# Shaping a nanobody against a clostridial ferredoxin domain

The target is a 4Fe-4S ferredoxin-type domain-containing protein from Clostridia, possibly just one domain of it.

Target sequence: MVIIDNNYCKGCFLCMHYCPKKIIDKSTNINGKGYAVPYIANPEECSNCKTCELICPELAITVEEGDN

Starting nanobody: QVQLQESGGGLVQAGGSLRLSCAASGRTESVFMMGWFRQAPGKEREFVAAILLDIGMTKYVDSVKGRFTISRDNSKNTVYLEMNSLKPEDTAVYYCGADDLRYPPSYNYGGYAYWGQGTQVTVSS

Structure prediction before any mutation:
Amino acid sequence: MVIIDNNYCKGCFLCMHYCPKKIIDKSTNINGKGYAVPYIANPEECSNCKTCELICPELAITVEEGDN
Amino acid sequence: QVQLQESGGGLVQAGGSLRLSCAASGRTESVFMMGWFRQAPGKEREFVAAILLDIGMTKYVDSVKGRFTISRDNSKNTVYLEMNSLKPEDTAVYYCGADDLRYPPSYNYGGYAYWGQGTQVTVSS
Repeated sequence: MVIIDNNYCKGCFLCMHYCPKKIIDKSTNINGKGYAVPYIANPEECSNCKTCELICPELAITVEEGDN
Repeated sequence: QVQLQESGGGLVQAGGSLRLSCAASGRTESVFMMGWFRQAPGKEREFVAAILLDIGMTKYVDSVKGRFTISRDNSKNTVYLEMNSLKPEDTAVYYCGADDLRYPPSYNYGGYAYWGQGTQVTVSS
């Protein structure tokens, strides 16, 4: 399961760019600091590779094993 | 690349109104979001308002809600900030910013890749 803390996100979308399953997309939300934020479009396709967690410069993403 | 040009700043009395404009030019097809930030002397640049250009969804900092309105005119590649009920604490240089989803930054601070030169807003008491 991929958890994105939108309060820390600064909208660089590196997670979207580098996801090998391409399941991260731009959302319809802007956080309180003025950044557009991502969301997980197809969580069931996640391979738990943790690339999004590791690439996020703001440490806003956590990948937990378990239900999608 | 994208270039941003702000206009509409000036001096107004408290309670007054101003309308800022930010015209985007260049390769604007990769711009997903535009926003307004402001910086008062001795302070960090702070978020004011932003808009998603495709759907028009908006966000405001709490201190301007109900007083400021961000809007867009996609046919002119322009966003506006209508500022009403201005207060002296709104005095700042206002900057327009835009993202670039085609070439996301690999580095640091935020998805705002382009900035305008800024326009001064001064609200006298």

The site consists mostly of target loops, around K10 to F13 and S27 to A36, with neighbouring helix and strand residues. Numbering runs sequentially along each chain rather than following an antibody scheme. All structures and binding outcomes here are computed, and none is measured in an assay.

Each candidate is built from and compared with the working design, the best so far. Mutations are always in the binder.

## 1. K59R

Problem: K59, in CDR2, rests against target I30 and N31. How would binding shift if the binder took on K59R?

Solution: It would probably strengthen. Arginine keeps both neighbours and hydrogen-bonds to the backbone of I30. Its longer reach may help, though one modelled bond is thin evidence. K59R enters the working design.

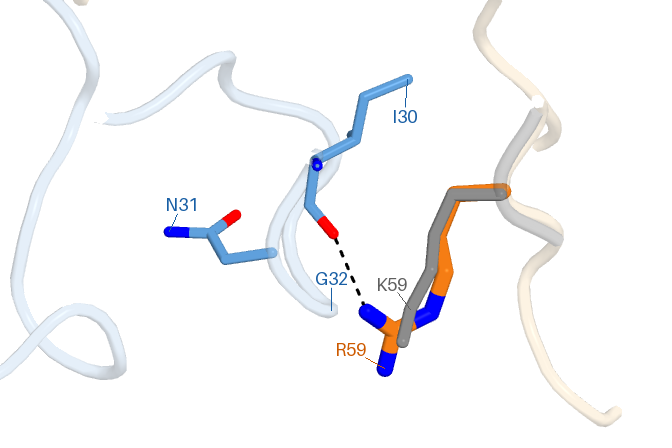
K59R beside target I30, N31 and G32, with the old side chain gray, the new one orange and target residues blue. Only one of the repeated predictions is pictured each time, with dashes for its possible hydrogen bonds; some don't hold up in repeat predictions, and the text doesn't count them.

## 2. A50V

Problem: A50, in CDR2, touches target I30. If A50V were made, would you expect a stronger or weaker binder?

Solution: Much weaker, by prediction. The complex can no longer be modelled reliably. Alanine already reaches I30, so branched valine probably crowds it. A50 stays.

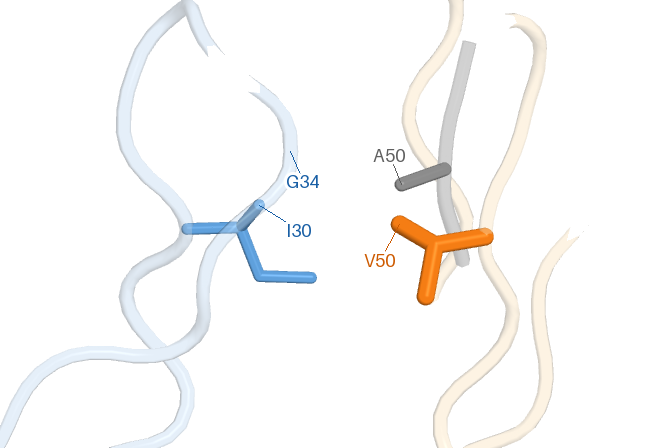
A50V with target I30 and G34.

## 3. Y109S and G111F

Problem: In CDR3, Y109 has no lasting target contact, while G111 makes a backbone-to-backbone hydrogen bond with target K10. Say we engineer in Y109S and G111F. Gain, loss, or no real change?

Solution: A large predicted loss, with no dependable placement on the target. Glycine may be what lets the backbones approach, but either mutation could be responsible. Both are dropped.

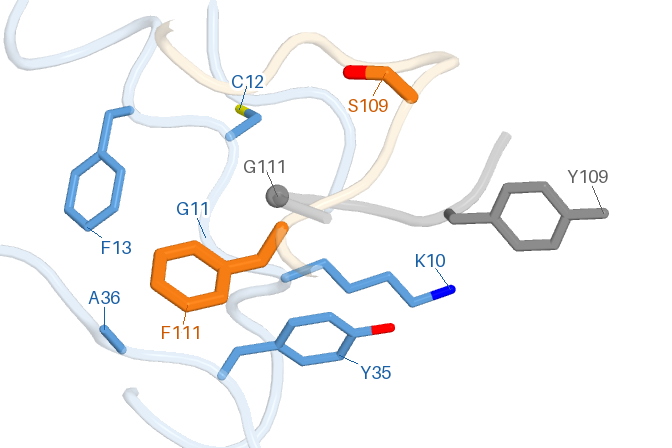
The Y109S and G111F candidate near target K10 to F13, Y35 and A36.

## 4. L52M

Problem: L52, in CDR2, lies against target T28 and I30. How would binding respond to L52M?

Solution: It would likely weaken. Methionine keeps the same partners, and binder M33 now reaches I30 too, so the contacts do not explain the decline. Perhaps compact leucine fits better than a flexible chain. L52 stays.

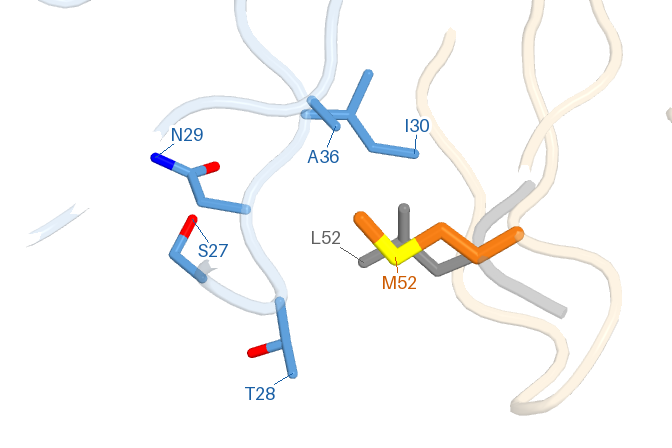
L52M beside target S27 to I30 and A36.

## 5. R59S and Y112L

Problem: R59 touches target I30 and N31 and bonds to the I30 backbone. Y112, in CDR3, covers target G34 and Y35 and hydrogen-bonds to the G34 backbone. With R59S and Y112L, is the binder stronger or weaker?

Solution: Far weaker in the prediction, which finds no convincing arrangement. Serine is short, and leucine has neither ring nor hydroxyl, so two supports may vanish together. Their shares are unknown, and neither mutation is kept.

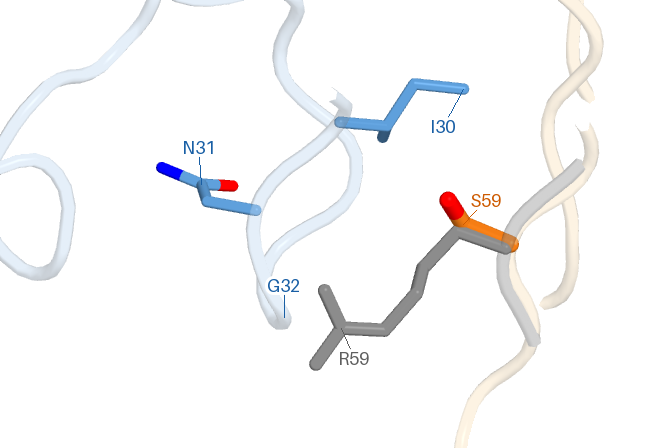
R59S, laid onto the earlier design's pose, with target I30, N31 and G32.

## 6. Y109L

Problem: Y109 has no consistent partner on the target. Say we introduce Y109L alone. Gain, loss, or no real change?

Solution: A predicted loss. Leucine finds no steady partner either, so contacts offer no explanation. The ring may help shape CDR3, and Y109 stays.

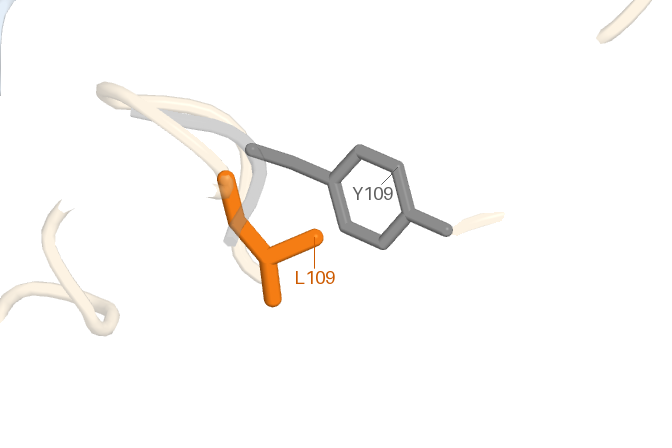
Y109L, with no target residue close enough to be drawn.

## 7. P104L

Problem: P104, in CDR3, meets H17 of a target helix. How would binding shift with P104L?

Solution: It would likely weaken, and the binder's position becomes uncertain. Proline restricts the backbone, which may hold this turn in a shape suited to the helix. P104 stays.

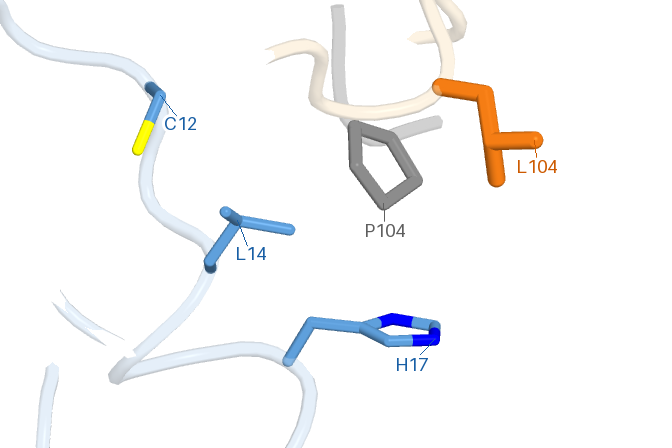
P104L near target C12, L14 and H17.

## 8. N108P and G110D

Problem: In CDR3, N108 makes no steady target contact, and G110 only grazes target K10 and Y35. Would N108P with G110D give a stronger or weaker binder?

Solution: Stronger, as modelled. D110 lies against Y35 and hydrogen-bonds to it, while P108 stays off the target. Binder A50 also gains target G34, and P104 gains target Y18. The carboxylate suits a tyrosine hydroxyl and proline may stiffen the loop, but neither can claim the credit alone. Both join the working design.

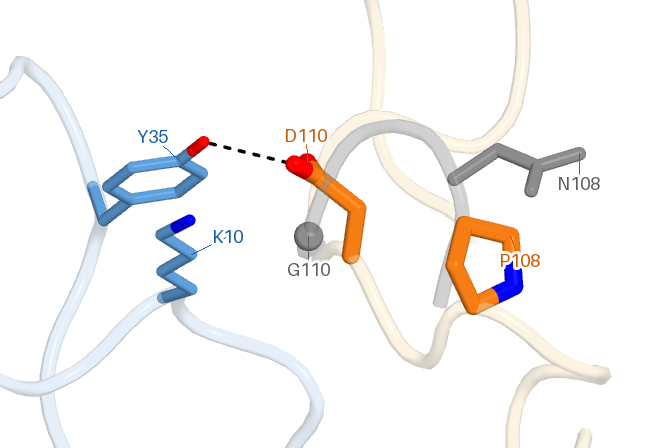
The N108P and G110D candidate with target K10 and Y35.

## 9. D99M

Problem: D99, in CDR3, has no stable contact with the target. Say we engineer in D99M. Gain, loss, or no real change?

Solution: A predicted loss. Methionine reaches target G11, Y35 and A36, and binder M33 picks up I30. However, binder A50 loses I30 and G34, and P105 loses target L14. The added bulk seems to unseat existing contacts, so D99 stays.

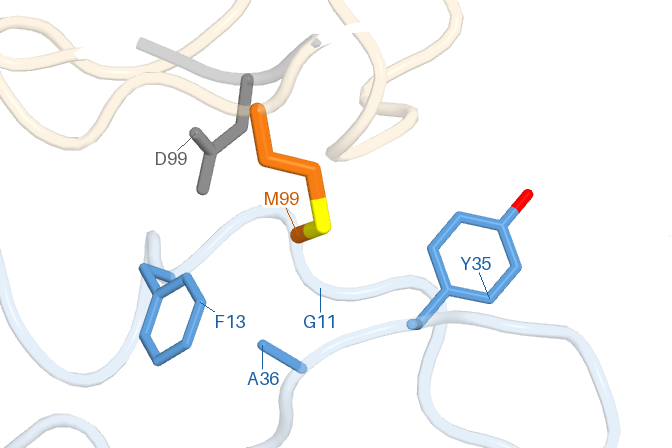
D99M among target G11, F13, Y35 and A36.

## 10. P104R and G111R

Problem: P104 now touches target H17 and Y18, and G111 keeps its backbone bond to target K10. How would binding shift if the binder took on P104R and G111R?

Solution: It would likely weaken sharply, with no trustworthy complex emerging. Both positions trade an unusual backbone geometry for a long, positive side chain. That may distort CDR3, although the effects cannot be separated. Both are dropped.

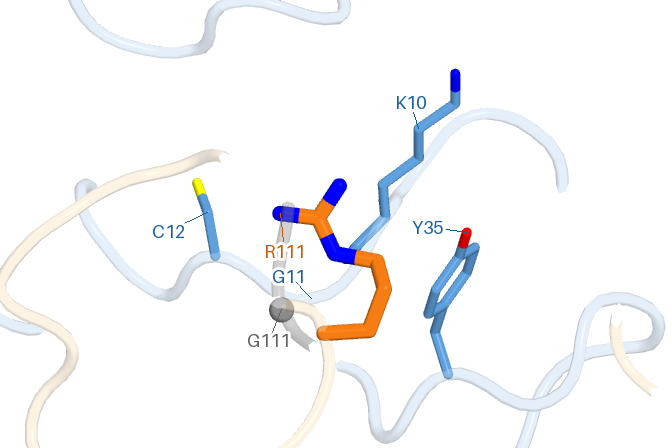
G111R beside target K10, G11, C12 and Y35.

## 11. L52M with the updated CDR3

Problem: L52 still meets target T28 and I30, but the working design now carries P108 and D110. Would L52M make it stronger or weaker?

Solution: Weaker again, by prediction. Methionine adds target A36, but binder M33 trades Y35 for I30, and A50 loses G34. The longer chain may disturb its neighbours. Leucine is retained.

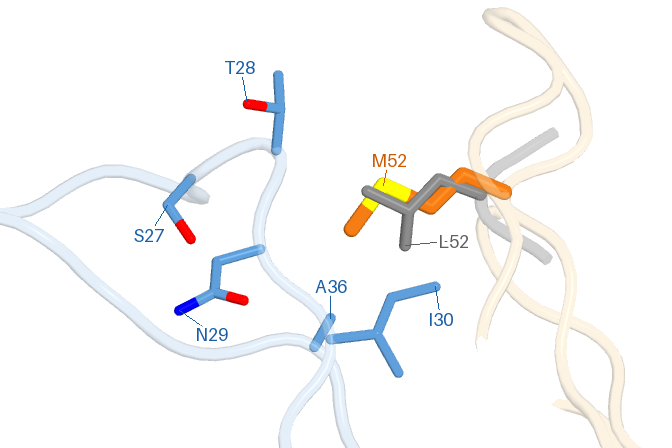
L52M with target S27 to I30 and A36.

## 12. M33V

Problem: M33, in CDR1, leans on target Y35 and A36. Say we introduce M33V. Gain, loss, or no real change?

Solution: A predicted gain. Valine keeps only A36, while binder M57 gains contact with target N29 and I30. Binder A50 loses G34, and P105 loses L14. These mixed changes settle little, but a shorter side chain may let the target loop sit more comfortably against CDR2. M33V enters the working design.

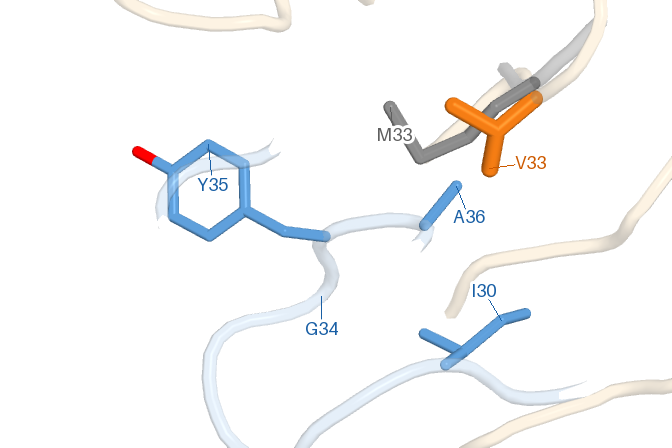
M33V near target I30, G34, Y35 and A36.

## 13. Y103V and Y112R

Problem: In CDR3, Y103 brushes target H17, while Y112 covers G34 and Y35 and bonds to the G34 backbone. How would binding respond to Y103V with Y112R?

Solution: It would likely weaken greatly. V103 still brushes H17, and R112 keeps the hydrogen bond but loses the close packing. Binder P104 leaves target Y18, and Y109 gives up its current contacts with target L14 and P57.

New links do not compensate: binder F32 meets F13, D54 forms a salt bridge with K26, and Y109 bonds to the K10 backbone. The ring at 112 probably matters, though Y103V may contribute. Neither mutation is kept.

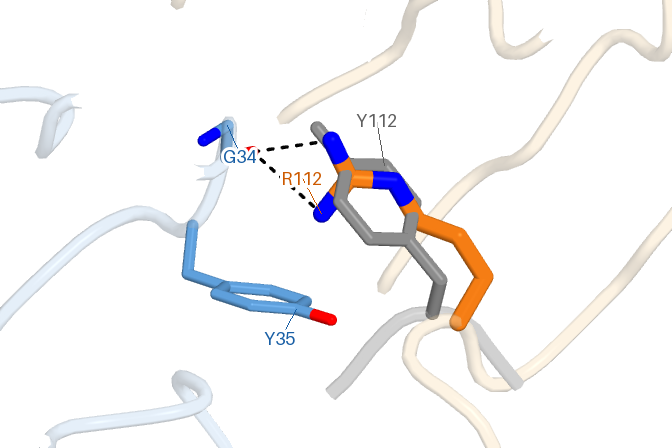
Y112R with target G34 and Y35.

## 14. F32N and L101R

Problem: F32, in CDR1, rests on target K26 and A36. L101, in CDR3, touches target F13 and K26 and hydrogen-bonds to H17 through its backbone. If F32N and L101R were made, would the binder be stronger or weaker?

Solution: Weaker, as computed. N32 only skims K26 and A36, R101 only skims H17 and K26, and binder P104 swaps Y18 for L14. Polar replacements probably suit this largely nonpolar patch poorly, and arginine may be repelled by K26. Both are dropped.

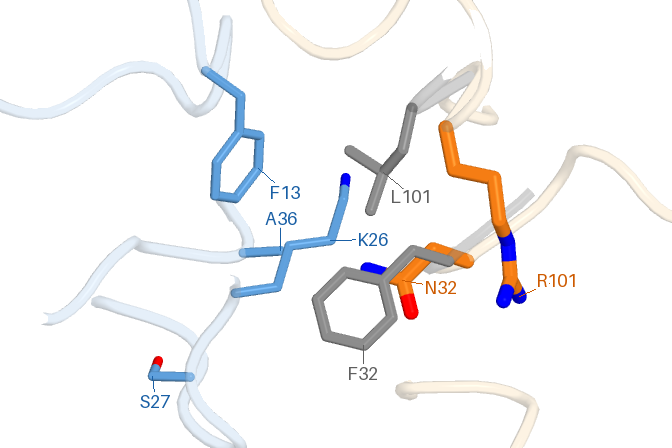
F32N and L101R near target F13, K26, S27 and A36.

## 15. R59K

Problem: R59 touches target I30 and bonds to its backbone. Say we restore lysine with R59K. Gain, loss, or no real change?

Solution: No real change is predicted. Lysine loses the hydrogen bond but contacts both I30 and N31. Arginine's earlier advantage thus seems to depend on the surrounding design. R59 stays.

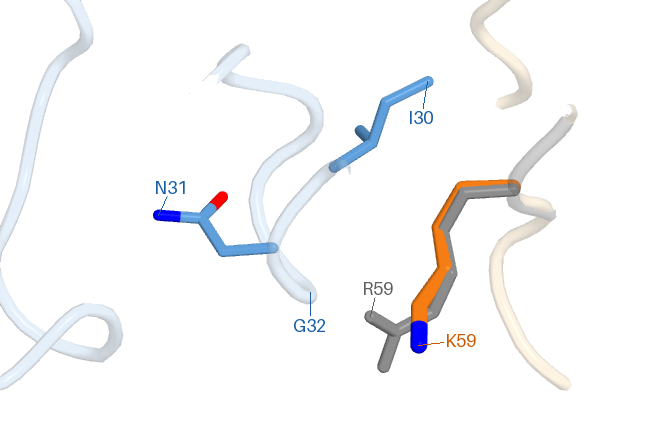
R59K beside target I30, N31 and G32.

## 16. F32I and P105L

Problem: F32 lies against target K26 and A36, and P105, in CDR3, against target C12. How would binding shift with F32I and P105L?

Solution: It would likely weaken. I32 adds F13, while L105 moves from C12 to L14. Binder D54 gains a salt bridge with K26, L101 trades K26 for M16, and P104 loses Y18. Losing the aromatic ring or the rigid proline could account for the poorer fit. Neither mutation is kept.

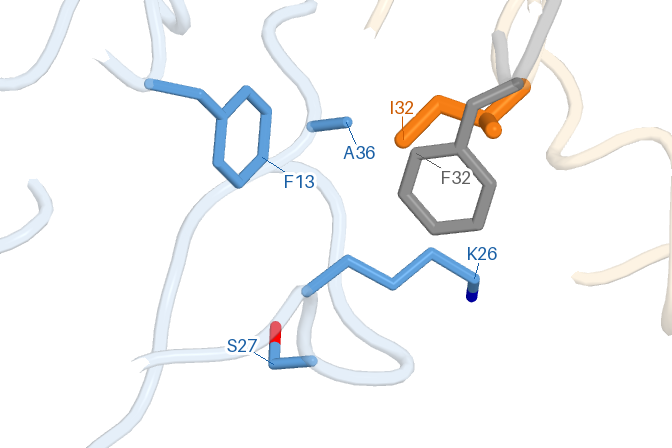
F32I with target F13, K26, S27 and A36.

## The resulting design

The best design carries M33V, K59R, N108P and G110D. It is predicted to bind far better than the starting nanobody, with a confidently modelled interface.

Final sequence: QVQLQESGGGLVQAGGSLRLSCAASGRTESVFVMGWFRQAPGKEREFVAAILLDIGMTRYVDSVKGRFTISRDNSKNTVYLEMNSLKPEDTAVYYCGADDLRYPPSYPYDGYAYWGQGTQVTVSS

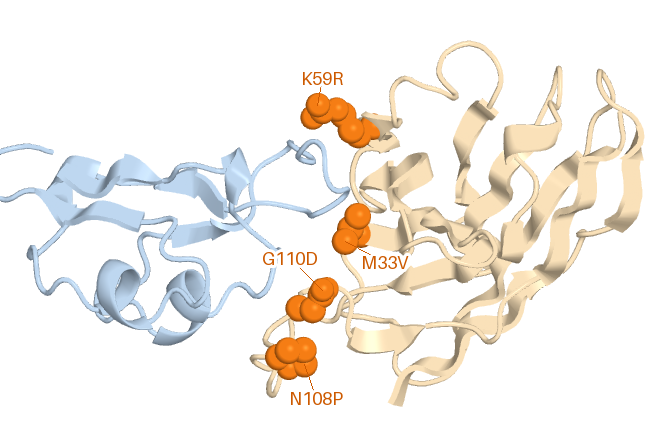
The whole final complex, with the target pale blue, the binder pale orange and side chains that differ from the start as orange spheres.

## What this target wants

Along the target loop from T28 to A36, the predictions favor closely fitted nonpolar side chains: valine at binder position 33, alanine at 50 and leucine at 52. Binder F47, I55 and M57 also line this loop but are untested. Position 59 takes arginine or, in the final setting, lysine.

In CDR3, the predictions favor Y112 against target G34 and Y35, D110 bonding to Y35 with P108 alongside, and G111 next to the K10 backbone. Binder F32 and L101 supply hydrophobic cover around target K26, and P105 meets C12. This evidence comes from paired mutations, so individual roles are less certain. Single mutations support keeping P104, which meets target H17 and Y18, and Y109, which meets L14 and P57.

The predictions argue against extra bulk at 50, methionine at 52 or 99, and replacing the CDR3 prolines, G111 or the interface aromatics. They favor a snug fit and a preserved loop shape over simply adding contacts.